# Designing a minibinder for a DUF3783 domain-containing protein

The target is a DUF3783 domain-containing protein from Eubacteriales.

Target sequence: MGMLLAYELEKGTERELKDLAAALGHQVKIVGSSNYGDPLGYVAGIAGFKKSGIRDTEGKLGSEMLVFCGLDREAMDLLLAGLRERKLQIPLKAVITPHNIQWTSRMLYQELKKEHETMTAMKKSPL

Starting binder sequence: MDFEELLKNNSKLALIFYFGTKGEKIEAFKKLYKKYGGELSAEEFLEKLVEKLAKRMVKDEGLEDDEKAYETYKRFYKKIFKEELEKNQ

A model of the two together, with the target as the first chain:
């Protein structure tokens, strides 16, 4: 059983994701902007992580994001196959790791956005 | 054996290559090369690994027939891992 953290999904995508996750035995948490400044471990409900006490004030992230917690390789493969079958395109995806579990959702978003910008720059280069 | 089997047998590291942060991808590369590099140079190992990683990424995005997307992902991973190789020299 895993936990999926969903950020700013279109309503149809959110409904489909919840249906898929329930079919696969995973929980979905819809993360609101009031929690964008909390550690990912707290947002995911992992013991030992506390609310930061600092409210994020930067508003919406601006892109759909999905964060996976506690899924092994097989569970992840099934989930990704389900997303493809339902045509649920979520541009930013990440797993919670020992490294990023203390990051805020805002910090994770910024890292994924930077990777996206790097990919965009590479697509413009010849060869 | 081949890099597909290598990633299957190291599934936690594979997930980091797909969905981890840049720094974690670099550390995963180092661990995998240290354990399985054998007589291959880091660059030879990197080239073979990157082909499999890029194929998985385009599959996950439904872009299996998009050669430009595949090449872009290969360049993406090469950039990350080569920057680290150059820093350690």
């Amino acid at each position: 059983m895993g936990m999926l953290l969903a950020y700013e999904l279109e309503k149809g995508t959110e409904r489909e994701l919840k249906d898929l996750a329930a079919a696969l035995g995973h929980q979905v948490k819809i993360v609101g902007s009031s929690n964008y400044g909390d550690p990912l471990g707290y947002v995911a409900g992992i013991a030992g992580f506390k609310k930061s006490g600092i409210r994020d004030t930067e508003g919406k992230l601006g892109s759909e994001m999905l964060v996976f917690c506690g899924l092994d390789r097989e569970a992840m493969d099934l989930l990704l196959a389900g997303l493809r079958e339902r045509k649920l395109q979520i541009p930013l995806k990440a797993v919670i790791t020992p490294h990023n579990i203390q990051w805020t959702s805002r910090m994770l978003y910024q890292e994924l956005k930077k990777e996206h910008e790097t990919m965009t720059a590479m697509k413009k280069s010849p060869l | 054996m081949d890099f597909e089997e290598l990633l299957k047998n190291n599934s936690k590291l594979a997930l980091i290559f797909y969905f981890g942060t840049k720094g974690e991808k670099i550390e995963a590369f180092k661990k995998l090369y240290k354990k399985y590099g054998g007589e291959l140079s880091a660059e030879e190992f990197l080239e073979k690994l990157v082909e499999k990683l890029a194929k998985r990424m385009v599959k996950d995005e439904g872009l299996e027939d998009d050669e430009k997307a595949y090449e872009t992902y290969k360049r993406f991973y090469k950039k990350i891992f080569k920057e680290e190789l150059e820093k350690n020299q």

All structures and binding effects described here come from computation, not experiment.

## Binder helices 5 and 2

Q: What does the replacement R75K, in binder helix 5, do?

A: The modelled interaction gets weaker than in the parent, the best design so far, which here is the starting binder. R75 lies against target M122 and hydrogen-bonds to the backbone of target M122 and S125. Lysine touches target L127 instead. Its single amino group probably cannot reproduce the bonding of arginine's broad guanidinium group.

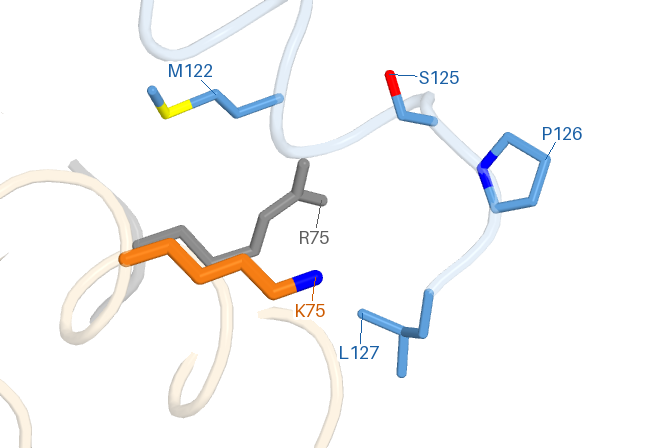
R75K near target M122, S125, P126 and L127, with the old side chain gray, the new one orange and target residues blue. Only one of the repeated predictions is pictured each time, with dashes for its possible hydrogen bonds; a bond that most other predictions lack is treated as absent in the text.

Q: How does A14Y, in helix 2, fare?

A: Computed binding goes down sharply. A14 only grazes target R73, whereas tyrosine rests against it. The backbone of binder D60 gains a hydrogen bond to target R84, but binder R56 loses its salt bridge to target D77, suggesting that the bulky ring shifts the fit.

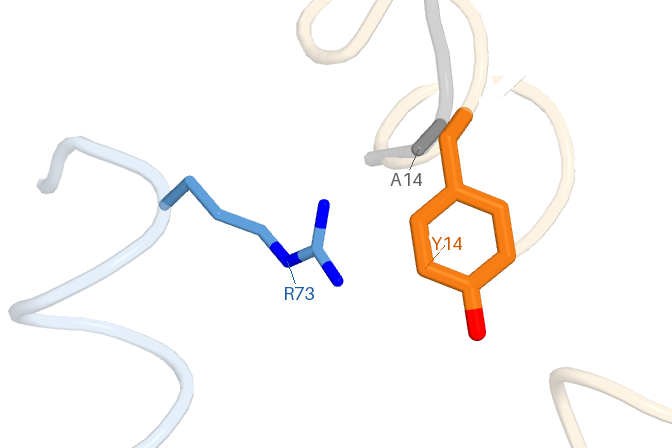
A14Y beside target R73.

## The binder loop after helix 2

Q: What happens with G20F in this loop?

A: The variant is predicted to bind much more weakly. G20 lightly brushes target V95 and E115, and with phenylalanine there is no reliable bound arrangement. The site may lack room for a ring, or the loop may need a backbone shape that glycine adopts easily.

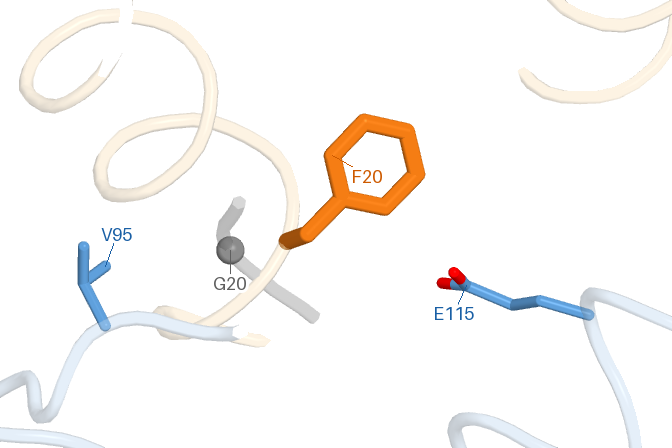
G20F laid onto the parent's pose, with target V95 and E115.

Q: And T21V, one residue along?

A: It underperforms by a wide margin in silico. T21 sits against target W103, while the valine variant cannot be placed with confidence. Valine is similar in size but has a methyl where threonine has a hydroxyl, so that polar group may matter, perhaps for the loop's shape.

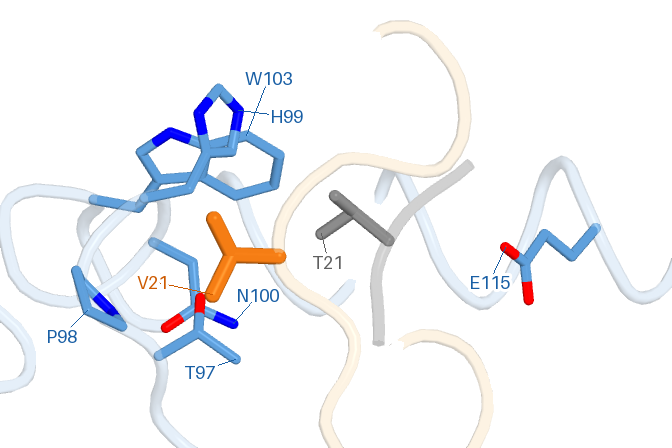
T21V laid onto the parent's pose, with target T97, P98, H99, N100, W103 and E115.

## Binder helices 5 and 1

Q: What is the effect of Y73L, in helix 5?

A: It is predicted to diminish binding greatly. Both side chains contact target M119, and the backbone of binder D60 gains a hydrogen bond to target R84. These contacts do not explain the drop.

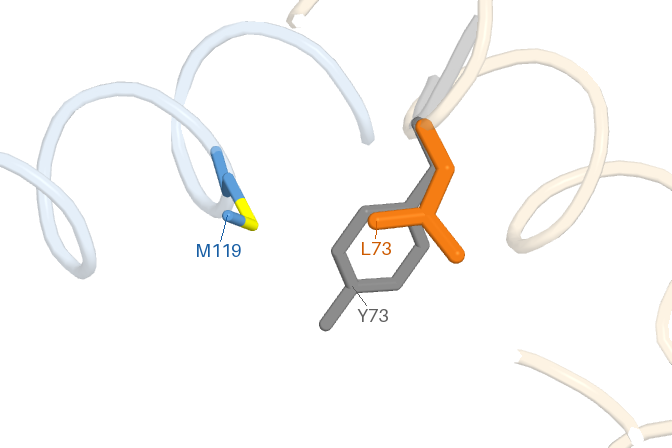
Y73L beside target M119.

Q: How does L7K, in helix 1, compare with the parent?

A: The modelled interaction gets far weaker. L7 makes only glancing contact with target R73, and the lysine variant has no trustworthy placement. A positive charge near that arginine may be unfavorable, or leucine may help hold the binder's own fold together.

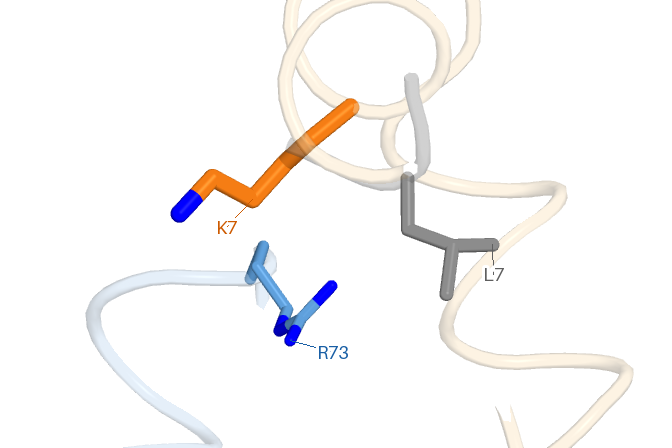
L7K near target R73.

Q: What about the neighboring charge reversal, K8E?

A: Computed binding falls steeply. K8 has no consistent contact with the target, and glutamate just reaches target R73. Opposite charges should attract, so this contact leaves the result unexplained.

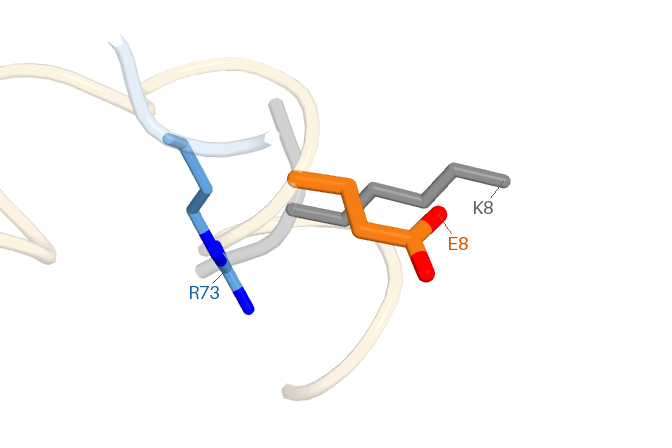
K8E near target R73.

Q: Back in helix 5, what does R75H do?

A: This variant is predicted to bind more weakly, so the starting binder remains the parent. Histidine stays against target M122 but loses the hydrogen bonds to the backbone of target M122 and S125. Binder T72 also loses touch with target M119. Both lysine and histidine give up those bonds, which suggests that arginine's reach and geometry matter here.

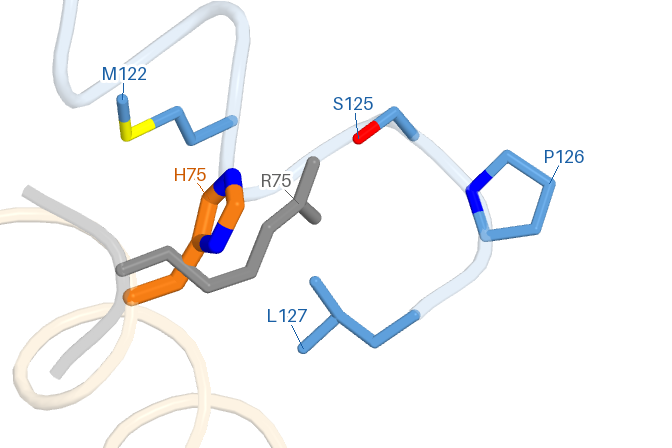
R75H with target M122, S125, P126 and L127.

## Binder helix 4 and the start of helix 5

Q: What follows from D60N, in helix 4?

A: Computed binding goes up greatly, and this variant becomes the parent. D60 forms a salt bridge with target R84. Asparagine, similar in shape but neutral, gives that up and settles against target L80, while binder E61 gains a salt bridge to target K93. A neutral amide may be easier to bury beside a leucine than a charged carboxylate, and the new ion pair may also contribute.

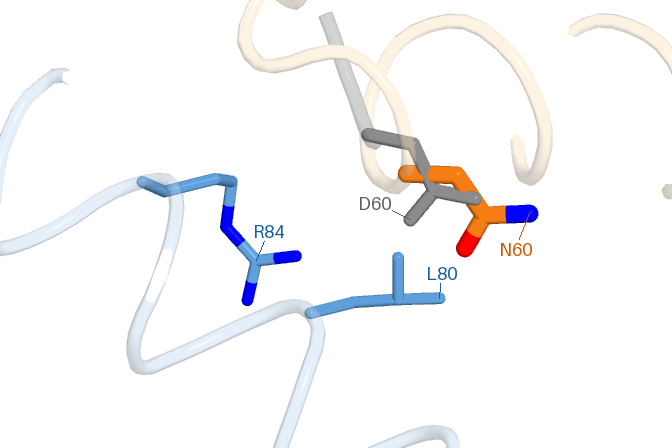
D60N with target L80 and R84.

Q: With N60 in place, how does K68E, early in helix 5, fare?

A: Predicted binding is about the same, and K68 is kept. Lysine lies against target K123, whereas glutamate hydrogen-bonds to the backbone of target K124. Binder R75 gains contact with target K124, but binder D66 loses its salt bridge to target K123. The gains and losses may cancel.

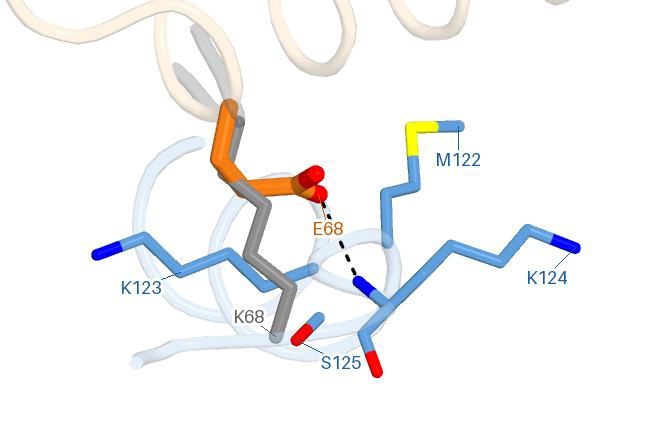
K68E with target M122, K123, K124 and S125.

Q: What does K59D, in helix 4, change?

A: The modelled interaction gets weaker. Either residue hydrogen-bonds through its backbone to target R84, but with aspartate the salt bridge from binder E61 to target K93 disappears. The added negative charge may disturb nearby E61.

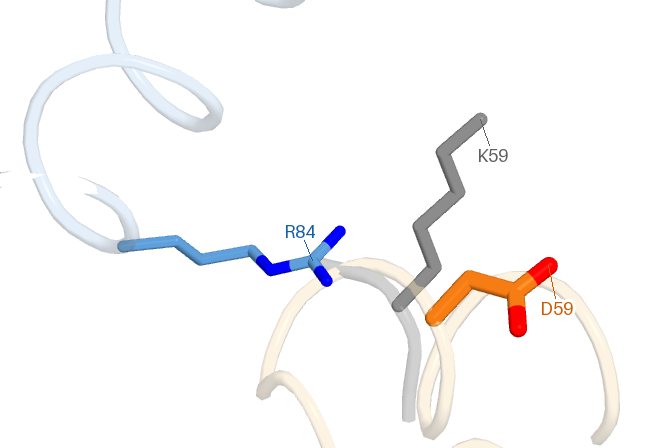
K59D beside target R84.

Q: And K59R, at the same position?

A: Computed binding holds roughly steady, and K59 stays. Arginine retains the backbone hydrogen bond to target R84, although it brings a like charge close to that residue. Taken with K59D, this suggests that a positive side chain suits the position better than a negative one.

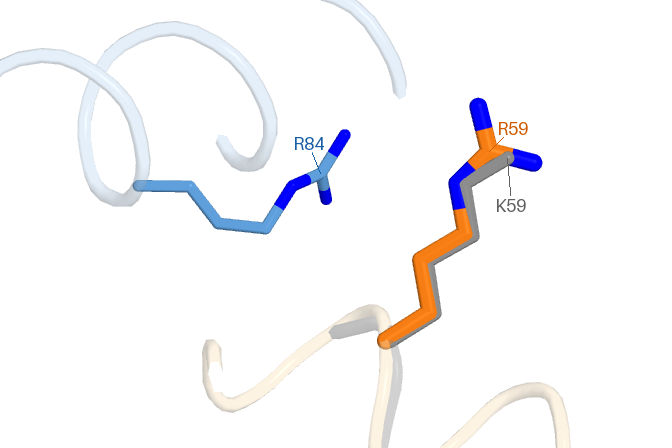
K59R beside target R84.

## The aromatic positions in binder helices 5 and 2

Q: What comes of F76Y, in helix 5?

A: It is predicted to boost binding, and it joins D60N in the parent. Tyrosine keeps phenylalanine's contacts with target E115 and M119 and adds a hydrogen bond to E115, whose carboxylate is a natural partner for a hydroxyl. Binder K22 also gains contact with target E115, and binder E24 gains hydrogen bonds to the side chain and backbone of target N100. The benefit plausibly comes from adding polar bonds while preserving the ring's fit.

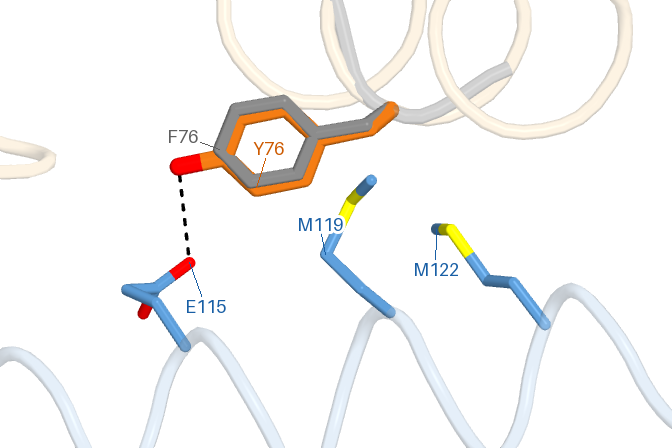
F76Y with target E115, M119 and M122.

Q: How does the parent respond to F19W, in helix 2?

A: Computed binding drops a long way. F19 nestles among target F68, M76, L80, K93, A94 and V95, and its backbone hydrogen-bonds to that of V95. With tryptophan, no dependable complex emerges. The larger ring system probably overfills this mostly hydrophobic pocket.

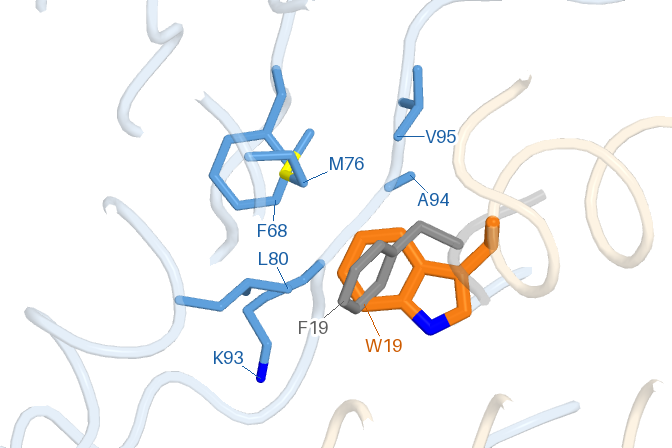
F19W among target F68, M76, L80, K93, A94 and V95.

## The middle of binder helix 2

Q: What does L15Q do here?

A: The variant roughly matches the parent in silico and is not carried forward. L15 lies against target R73 and M76, whereas glutamine hydrogen-bonds to the backbone of target L71. Binder K8 also comes against target R73, bringing like charges together. The new hydrogen bond may make up for the lost nonpolar contact.

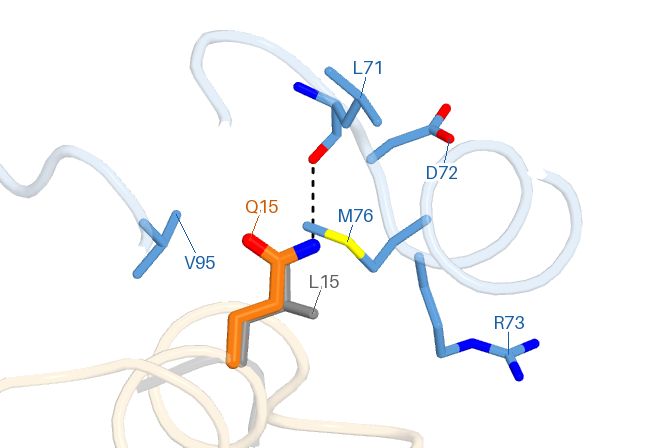
L15Q with target L71, D72, R73, M76 and V95.

Q: And what about L15M?

A: The modelled interaction is essentially unchanged, so L15 stays. Methionine keeps the contact with target M76 but not R73. Binder K25 gains a salt bridge to target E115, and binder Y76 reaches target T118 and M122. Meanwhile, binder E24 loses its bond to the backbone of target N100, and binder T72 parts from target M122. Position 15 appears to tolerate medium-sized uncharged side chains, polar or not.

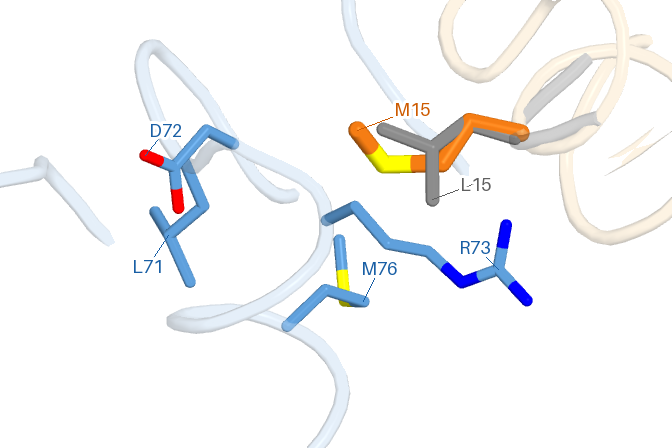
L15M with target L71, D72, R73 and M76.

## The whole interface

The best design carries D60N and F76Y. It has a confidently modelled interface and is predicted to bind far more tightly than the starting binder.

Final binder sequence: MDFEELLKNNSKLALIFYFGTKGEKIEAFKKLYKKYGGELSAEEFLEKLVEKLAKRMVKNEGLEDDEKAYETYKRYYKKIFKEELEKNQ

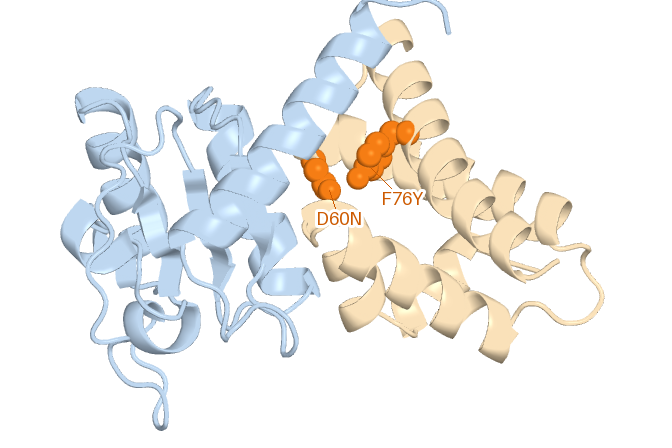
The final complex, with the target pale blue, the binder pale orange and the side chains changed by D60N and F76Y as orange spheres.

The predictions favor phenylalanine at binder position 19, in the pocket around target F68, M76, L80 and V95, followed by glycine and threonine in the loop. Just beyond, binder E24 supplies hydrogen bonds to target T97 and N100.

In helix 4, they favor a neutral amide at position 60 beside target L80, and lysine or arginine at 59. Salt bridges join binder R56 to target D77 and binder E61 to target K93. In helix 5, they favor tyrosine at 76 to bond with target E115, arginine at 75 to bond with the target backbone at M122 and S125, and tyrosine over leucine at 73 against target M119.

Binder positions 15 and 68 accept the alternatives tried. The predictions argue against larger rings at 14, 19 and 20, valine at 21, lysine at 7, acidic residues at 8 and 59, and lysine or histidine at 75.